The target was ribosomal RNA small subunit methyltransferase E from Bacillota.

Target sequence: MSKEDIICEITGEIDRNNETEITVTLCQGIPKQTKMETIIQQNVELGVKNFIPLITERTVVKLNDKDREQKKLDRWRKIAKESSKQSKRNLVPQVEDIITVKELAERLKDEDAQIIVPYELEDMKTLKEVLSEPKQQYYVIIGPEGGFDIKEIDMLREAGAHIVTLGKRILRTETAGLVASSVIMYACDEMI

Starting antibody Fv, numbered sequentially along each chain: VH: EVKLVESGGGLVQPGGSLRLSCATSGFNLNKVLMAWVRQPPGKALEWLAFIIRNGYHTTTDYSASVKGRFTISRDNSQSILYLQMNTLRAEDSATYYCARMRIFDSPTAYWGQGTLVTVSA VL: QVLMTQTPLSLPVSLGDQASISCRSSQSLAVKNGPSRLEWYLQKPGQSPKLLIYKASNRASGVPDRFSGSGSGTDFTLKISRVEAEDLGVYYCFQNYLFSSTFGGGTKLEIK

This is the structural model for those sequences.
């Protein structure tokens, strides 16, 4: 299946819808160094519409100060805006405020969405199986370099999350979200 | 073949200490949910503690009845699970089992044959 | 802590009879869009426990189809359609909701 584009070339702008039909939100455990910036850049290019930074049990970065937290958010939002322009998107993806895994799980209990958590202890349930039931909203939830604590996984499962494998090889935290989001986009005909 | 063999049980005085061992074979202790469960003579099973390791990160937890007195640990190089039991009481007398419990959609669980601990003056 | 209540404590049967064992939890074991986190174990005399049922109704590997589990939320049932001698022992329900795991008190299945 293909999507119809509307093209308008008057000022160098294209009056076509470059946005996906579905909404993918990437919930990313905050990683070390500048990996979050790379994650945002790459997933904005792919078409991800929302980013939720997560403080997790195994997040190494300390965010004890509202001013420091706000500076990081401002930087991430700037990168989302710059990357959106570079990739010719119609919308600037949101970078939401930082929340915990517990707060995310509580929020997700009421969502009509597919909630997907790639996790290395899962070796049988595949993303393909989950994607056989299409939705309009998808949440991809990725841990920091240390992964999720098993109690965090259990909270997400209680909220309706599907714990899945992304294959036999170990993926870095900055890679896993891109891979999972790409597979979702493909399965939903967003890459035609 | 998955095997679990407990050892280290015996007679101990109240207030004493004992370390149980669970020798494992046929699987890797990494990324599996291991637990200790006890059963006093003629009584029900009681879950005590679990350990799971994912890479460099280990998660453990304990039932209220043993928290602060018992410590679950493991040695991956020797494929051994441990239960260190301190400040033992008469009510700790039981057969102690190690188990590989289910996680997620796994259809299997494995138990050892148990080792008897008797706490008596 | 989630309390697990089993009834009856003892269930005498004749071979070939149907048997039914009840387990009730003090709080719901339901998972959004998924099966309840309840397991059944059998401990035969002198043996360690063995998994019979997981996810409330799924038979573990090698478990005969005369065993069936049902129920959701707080009320669960294990049924044995035709009791055989090898089925005798103590049955335990078990929950692992948020890894705050507990066993029921047990139900002894024995010959009349």
């Amino acid at each position: 299946m293909s999507k119809e584009d509307i093209i308008c070339e008057i000022t160098g702008e294209i009056d076509r819808n470059n946005e996906t039909e579905i909404t993918v939100t990437l919930c990313q455990g905050i990683p070390k160094q500048t990996k979050m910036e790379t994650i945002i850049q790459q997933n904005v290019e792919l078409g991800v519409k929302n980013f939720i930074p997560l403080i997790t049990e195994r997040t190494v970065v300390k965010l004890n100060d509202k001013d420091r937290e706000q500076k990081k958010l401002d930087r991430w939002r700037k990168i989302a805006k710059e990357s959106s322009k570079q990739s010719k998107r119609n919308l600037v993806p949101q970078v939401e405020d930082i929340i915990t895994v517990k707060e995310l799980a509580e929020r997700l209990k009421d969502e009509d969405a597919q909630i997907i958590v790639p996790y290395e202890l899962e070796d049988m349930k595949t993303l393909k199986e989950v994607l056989s039931e299409p939705k309009q909203q998808y949440y991809v939830i990725i841990g920091p370099e240390g992964g999720f604590d098993i109690k965090e996984i259990d909270m997400l499962r209680e909220a309706g999350a599907h714990i899945v494998t992304l294959g036999k090889r170990i993926l870095r935290t900055e890679t896993a979200g891109l891979v999972a989001s790409s597979v979702i986009m493909y399965a939903c005909d967003e890459m035609i | 073949e998955v095997k679990l063999v407990e050892s280290g049980g015996g007679l101990v005085q109240p207030g004493g200490s004992l370390r149980l061992s669970c020798a494992t074979s046929g699987f890797n202790l990494n990324k599996v949910l291991m637990a200790w469960v006890r059963q006093p003579p003629g009584k029900a099973l009681e879950w005590l503690a679990f350990i799971i390791r994912n890479g460099y990160h280990t998660t453990t937890d304990y039932s209220a009845s043993v928290k602060g007195r018992f410590t679950i640990s493991r040695d991956n190089s020797q494929s051994i699970l441990y239960l260190q039991m301190n400040t033992l009481r008469a009510e700790d007398s039981a057969t102690y089992y190690c188990a590989r419990m289910r996680i997620f959609d796994s259809p299997t669980a494995y138990w050892g044959q148990g080792t008897l601990v008797t706490v008596s003056a | 802590q989630v309390l697990m209540t089993q009834t009856p404590l003892s269930l005498p049967v004749s071979l070939g009879d149907q048997a039914s064992i009840s387990c009730r939890s003090s709080q719901s074991l339901a998972v959004k869009n998924g099966p309840s986190r309840l397991e059944w174990y059998l401990q035969k005399p002198g043996q360690s426990p063995k998994l019979l049922i997981y996810k409330a109704s799924n038979r573990a590997s090698g478990v005969p189809d005369r065993f069936s589990g049902s129920g959701s939320g707080t009320d669960f049932t294990l049924k044995i359609s035709r009791v055989e001698a090898e089925d005798l022992g103590v049955y335990y329900c078990f929950q692992n909701y948020l890894f705050s795991s507990t066993f029921g008190g047990g139900t002894k299945l024995e010959i009349k």

All structures and effects on binding were predicted by computer rather than measured.

The first step was heavy p.Ile103Thr, and predicted affinity declined from that of the starting template. Ile103, in CDR-H3, had only grazed the target's Leu121 and Ile150, and with threonine the complex could not be placed reliably. A smaller, polar side chain may have suited those greasy neighbors poorly, though such faint contacts explained little.

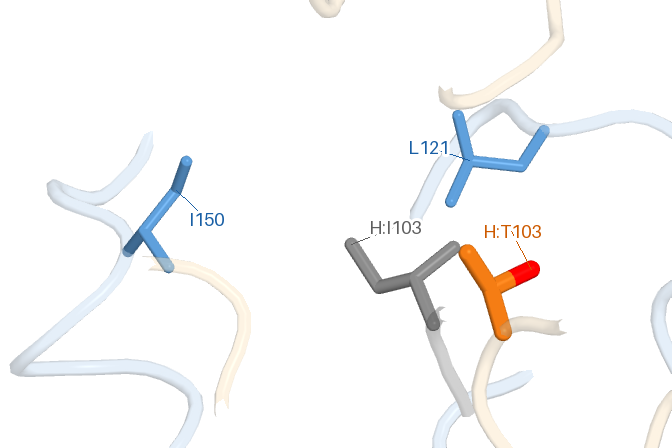
Heavy p.Ile103Thr beside target Leu121 and Ile150, with the old side chain gray, the new one orange and target residues blue. Throughout, dashed lines are the polar contacts of just the one model drawn; only those that persist from model to model count as bonds in the text.

With heavy p.Phe50Tyr, heavy p.Phe104Ile and light p.Leu98Ile together, the binder was expected to bind far less tightly. Phe50 had brushed target Ile150 and Lys151, while Leu98 had rested on target Asp154 and hydrogen-bonded to it through its backbone. Phe104, in CDR-H3, had nestled among the target's Tyr119, Leu121, Ile150, Ile153, Arg157 and Ile163. No dependable binding mode remained. Losing that ring was a plausible cause, but the swaps could not be separated.

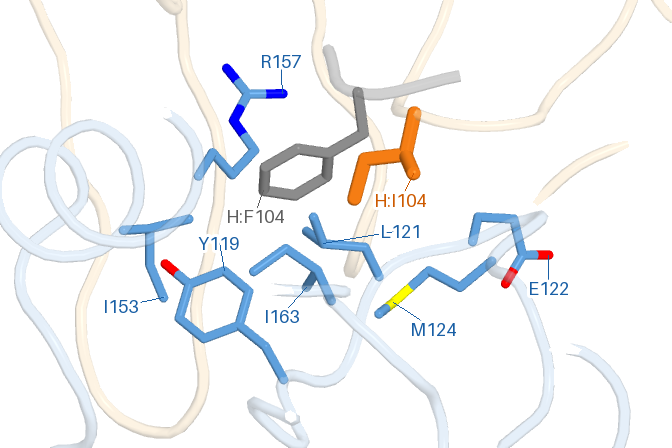
Heavy p.Phe104Ile among target Tyr119, Leu121, Ile153, Arg157 and Ile163.

Next, heavy p.Gly55Ile raised predicted binding. The CDR-H2 glycine had hardly reached target Glu120, whereas isoleucine lay against both Glu120 and Ile170 in the target's loops, probably covering surface that had gone unused. Elsewhere, light Arg37 gained a hydrogen bond to the backbone of target Asp154, and heavy Asp105 no longer crowded the similarly charged target Glu122. This design became the template.

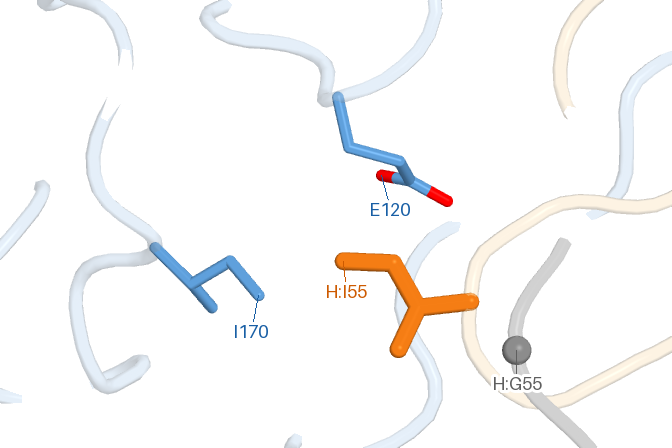
Heavy p.Gly55Ile with target Glu120 and Ile170.

The binder was then changed by heavy p.Lys31Asn, p.Tyr56Val and p.Asp105Gly. Severe impairment of predicted binding followed. Lys31 had leaned on target Leu121, Tyr56 had skimmed target Glu145, Gly146 and Ile170, and Asp105 had formed a salt bridge with target Lys125. Shortening all three may have removed too much support across the heavy loops, but the variant's position was too uncertain to tell.

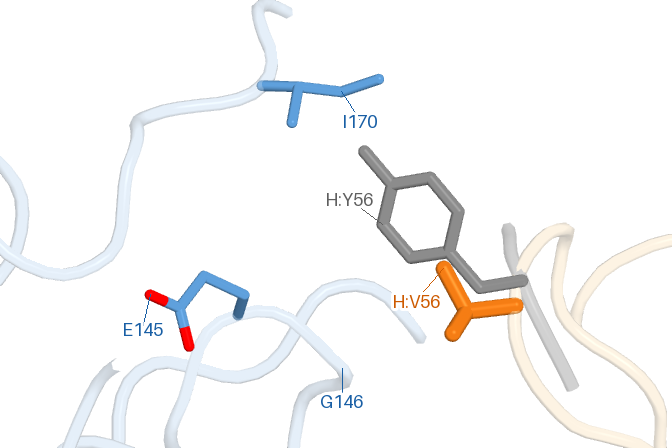
Heavy p.Tyr56Val, superposed near target Glu145, Gly146 and Ile170.

For heavy p.Asn54Asp with light p.Asn58Glu and p.Tyr97Arg, predicted affinity improved on the template's. In CDR-H2, Asp54 traded asparagine's hydrogen bond to target Glu120 for a salt bridge with target Arg58, although its charge now sat close to Glu120's. Light position 58 made no lasting contact either way. In CDR-L3, Tyr97 had touched target Asp154 and hydrogen-bonded to Glu158, which Arg97 only just reached.

Light Arg37 also gained a salt bridge with target Glu158, while heavy Asp61 lost one with target Lys151. Better charge pairing overall may have helped, but no swap could be credited alone. All three entered the template.

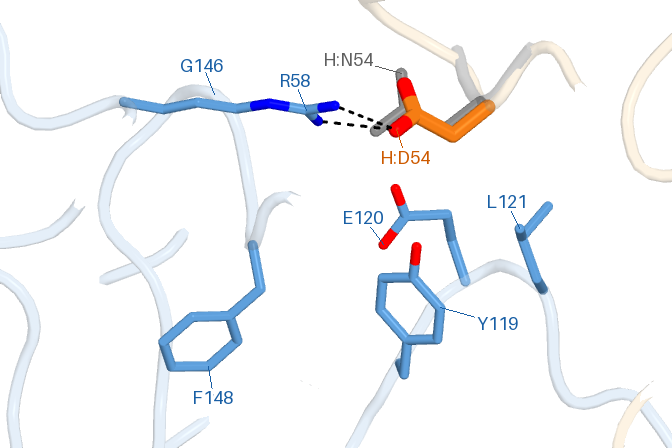
Heavy p.Asn54Asp among target Arg58, Tyr119, Glu120 and Leu121.

With heavy p.Asp54Gly, binding was expected to be much weaker. Glycine could offer neither the salt bridge to target Arg58 nor the packing against Glu120 and Leu121, and it may also have loosened CDR-H2. The model found no convincing arrangement, and Asp54 stayed.

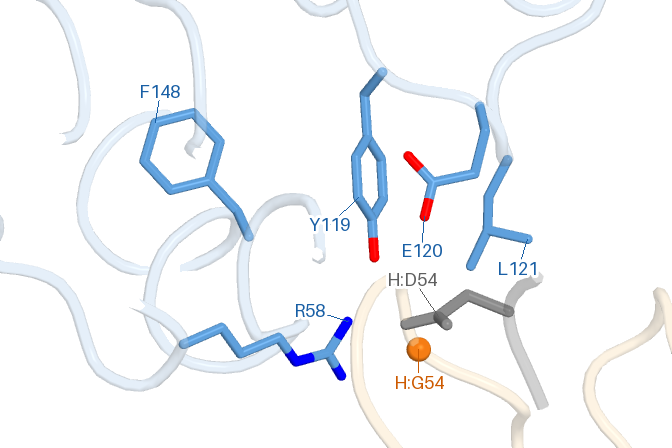
Heavy p.Asp54Gly, superposed near target Arg58, Glu120 and Leu121.

In the next step, heavy p.Phe104Ser sharply lowered predicted binding. The phenyl ring had lain against target Tyr119, Leu121, Ile153, Arg157 and Ile163, and without it the docking became unreliable. Because this swap came alone, it showed that the position mattered in its own right. A small hydroxyl side chain presumably could not fill such a broad, largely hydrophobic patch.

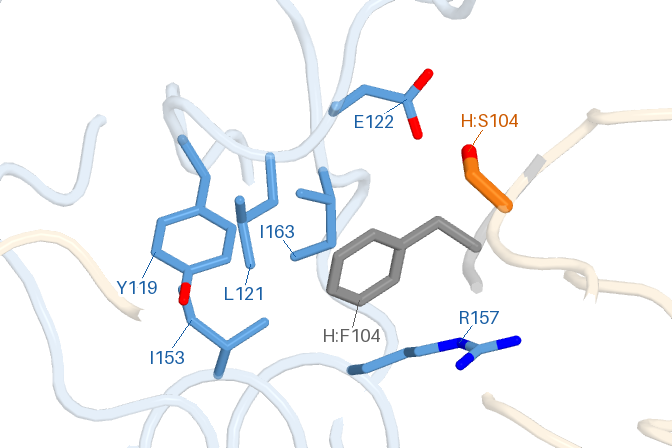
Heavy p.Phe104Ser, superposed among target Tyr119, Leu121, Ile153, Arg157 and Ile163.

The template next received heavy p.Ile103Val with light p.Val31Tyr and p.Phe99Gln. The result was a large loss of predicted binding. Ile103 and Val31 had made only glancing contact with target Leu121 and Arg157, respectively, while Phe99 in CDR-L3 had pressed against target Ile150 and Lys151. Polar glutamine may have covered that helix poorly, or tyrosine may have been too bulky, but no trustworthy complex emerged to settle it.

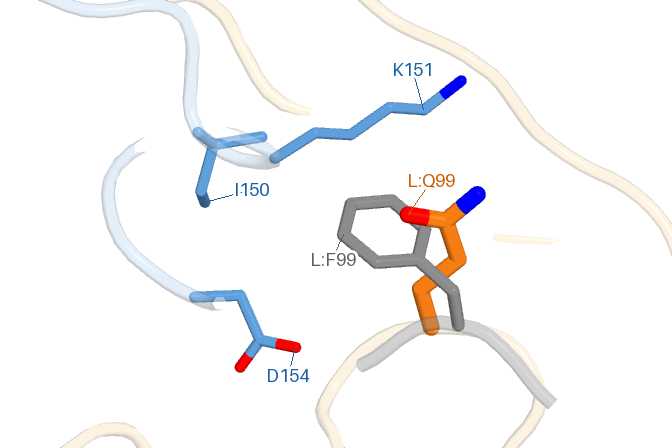
Light p.Phe99Gln, superposed near target Ile150, Lys151 and Asp154.

Predicted affinity for heavy p.Ile52Trp fell far below the template's. Ile52, in CDR-H2, had touched both target Leu121 and Ile150, spanning a loop and a helix. Tryptophan kept the hydrophobic character but was probably too large for the space, and the binder could no longer be positioned with any certainty.

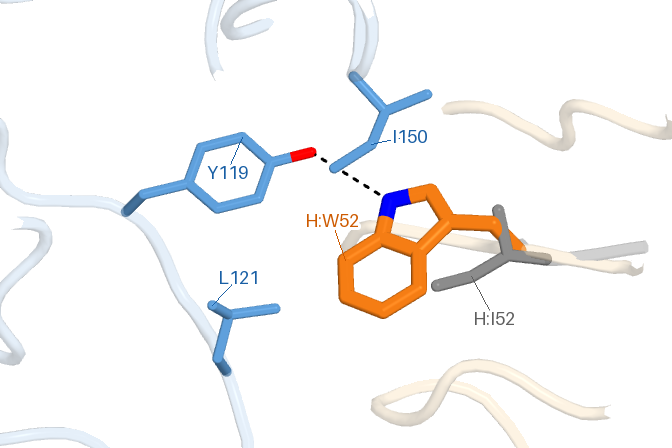
Heavy p.Ile52Trp with target Tyr119, Leu121 and Ile150.

With light p.Phe99Trp, the binder was expected to bind more tightly. Where phenylalanine had met target Ile150 and Lys151, the larger indole stretched along the helix over Lys151, Asp154, Met155 and Glu158. That wider coverage probably explained the gain, since even charged residues offer carbon stems for a ring to lie on. Heavy Asp61 regained its salt bridge with target Lys151, although heavy Ile52 and Phe104 lost touch with target Leu121 and Tyr119, respectively. Trp99 joined the template.

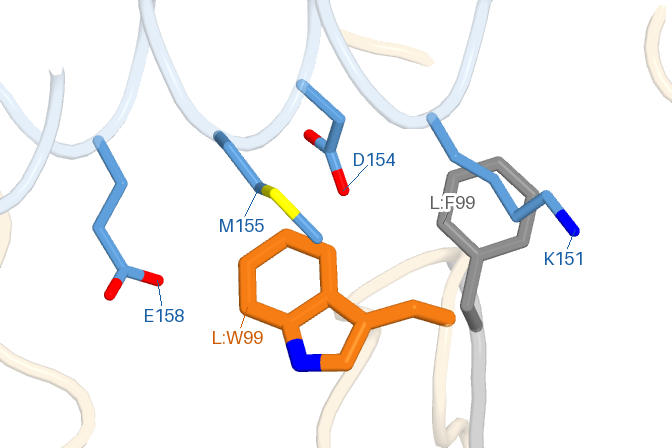
Light p.Phe99Trp, superposed along target Lys151, Asp154, Met155 and Glu158.

Together, heavy p.Lys31Ile, heavy p.Ile103Pro and light p.Lys32Arg greatly reduced predicted binding. Heavy Lys31 and Ile103 had rested on target Leu121 and Ile150, respectively. Lys32, in CDR-L1, had hydrogen-bonded to the backbone of target Leu108, Glu111 and Glu158 while lying against Lys109, Ala159 and Gly160. Arginine's broader tip may not have fitted there, or proline may have distorted CDR-H3. The new complex was too poorly defined to distinguish these possibilities.

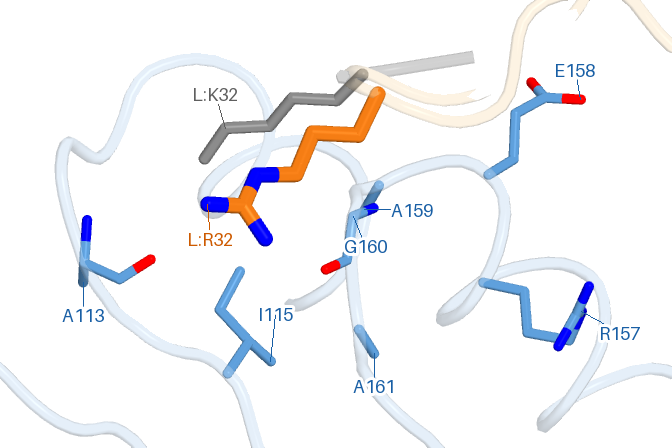
Light p.Lys32Arg, superposed near target Glu158, Ala159 and Gly160.

The binder was next altered by light p.Leu98Val, and predicted binding was badly impaired. Leu98, in CDR-L3, had contacted target Ile150 and Asp154, with a backbone hydrogen bond to the latter. No credible placement was found with valine. It is shorter and, like the isoleucine tried earlier, branches next to the backbone, so it may have disturbed both the packing and that bond.

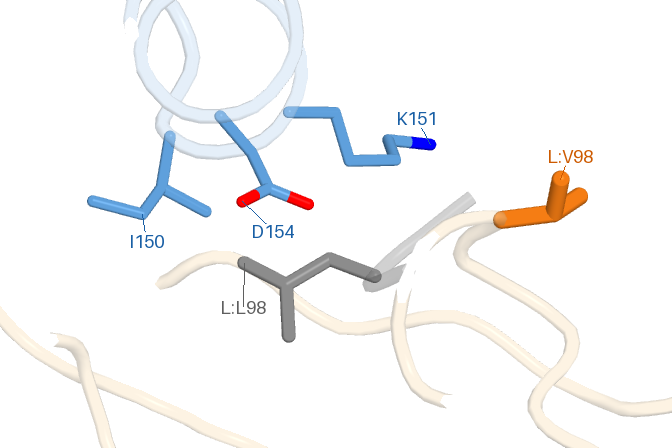
Light p.Leu98Val, superposed near target Ile150, Lys151 and Asp154.

With heavy p.Asp54Glu, predicted affinity dropped steeply from the template's. Glutamate kept aspartate's salt bridge to target Arg58 and its hydrogen bond to Tyr119, and added packing on Leu121. However, the longer side chain brought its negative charge near target Glu120. Repulsion may have contributed, but Asp54 had tolerated that neighbor in an earlier template, so the contacts did not fully explain the loss.

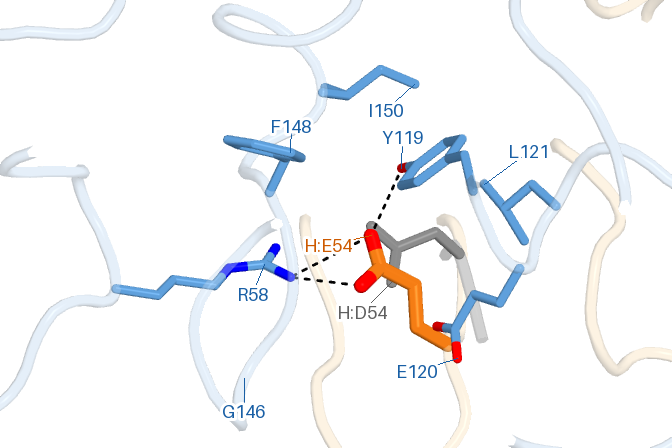
Heavy p.Asp54Glu among target Arg58, Tyr119, Glu120 and Leu121.

With light p.Arg37Gly, p.Leu98Gly and p.Trp99Ser, the binder was expected to bind far more weakly. Gly37, in CDR-L1, lost arginine's salt bridges to target Asp154 and Glu158, and Gly98 scarcely reached Asp154. Ser99 still touched target Lys151 and formed hydrogen bonds to Asp154, but left Met155 and Glu158. Those bonds apparently could not repay the combined loss of charge pairing and packing, and the template was kept.

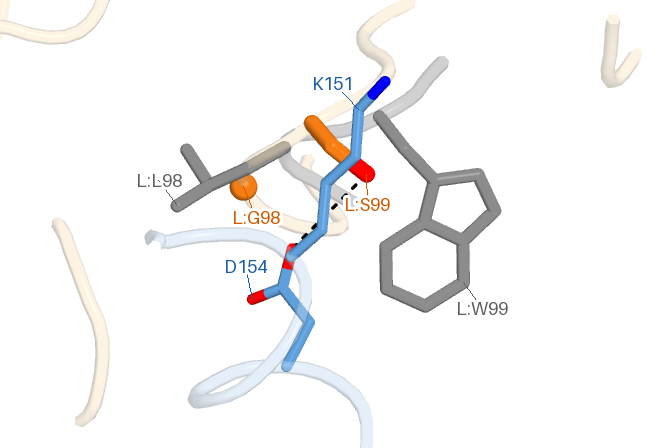
Light p.Trp99Ser and p.Leu98Gly, superposed near target Lys151 and Asp154.

The best design carried heavy p.Asn54Asp and p.Gly55Ile with light p.Asn58Glu, p.Tyr97Arg and p.Phe99Trp. It had a confidently modelled interface and was predicted to bind far better than the starting antibody.

Final design: VH: EVKLVESGGGLVQPGGSLRLSCATSGFNLNKVLMAWVRQPPGKALEWLAFIIRDIYHTTTDYSASVKGRFTISRDNSQSILYLQMNTLRAEDSATYYCARMRIFDSPTAYWGQGTLVTVSA VL: QVLMTQTPLSLPVSLGDQASISCRSSQSLAVKNGPSRLEWYLQKPGQSPKLLIYKASERASGVPDRFSGSGSGTDFTLKISRVEAEDLGVYYCFQNRLWSSTFGGGTKLEIK

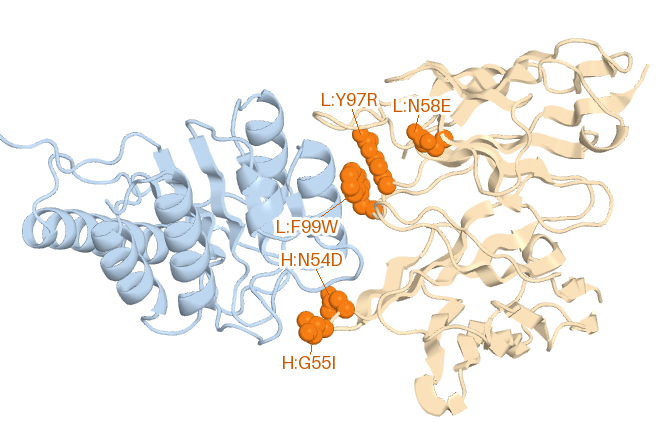
The whole final complex, with the target pale blue, the binder pale orange and side chains that differ from the start as orange spheres.

The predictions favored hydrophobic cover on the target's helix from Ile150 to Glu158 and its neighboring loops: phenylalanine at heavy 104, isoleucine at heavy 52, 55 and 103, leucine at light 98 and tryptophan at light 99. Around these, they favored a short acid at heavy 54 facing target Arg58. The best model also paired heavy Asp61 and Asp105 with target Lys151 and Arg157, set light Arg37 and Arg97 against the helix's acidic residues, and tied light Lys32 to the target's backbone, though none of these was tested alone.

The swaps to avoid were small polar residues at heavy 103 or 104, a bulky ring at heavy 52, valine at light 98, and glycine or glutamate at heavy 54. Added bulk was favored where there seemed to be open surface to cover, while at snug positions even conservative swaps were predicted to be costly.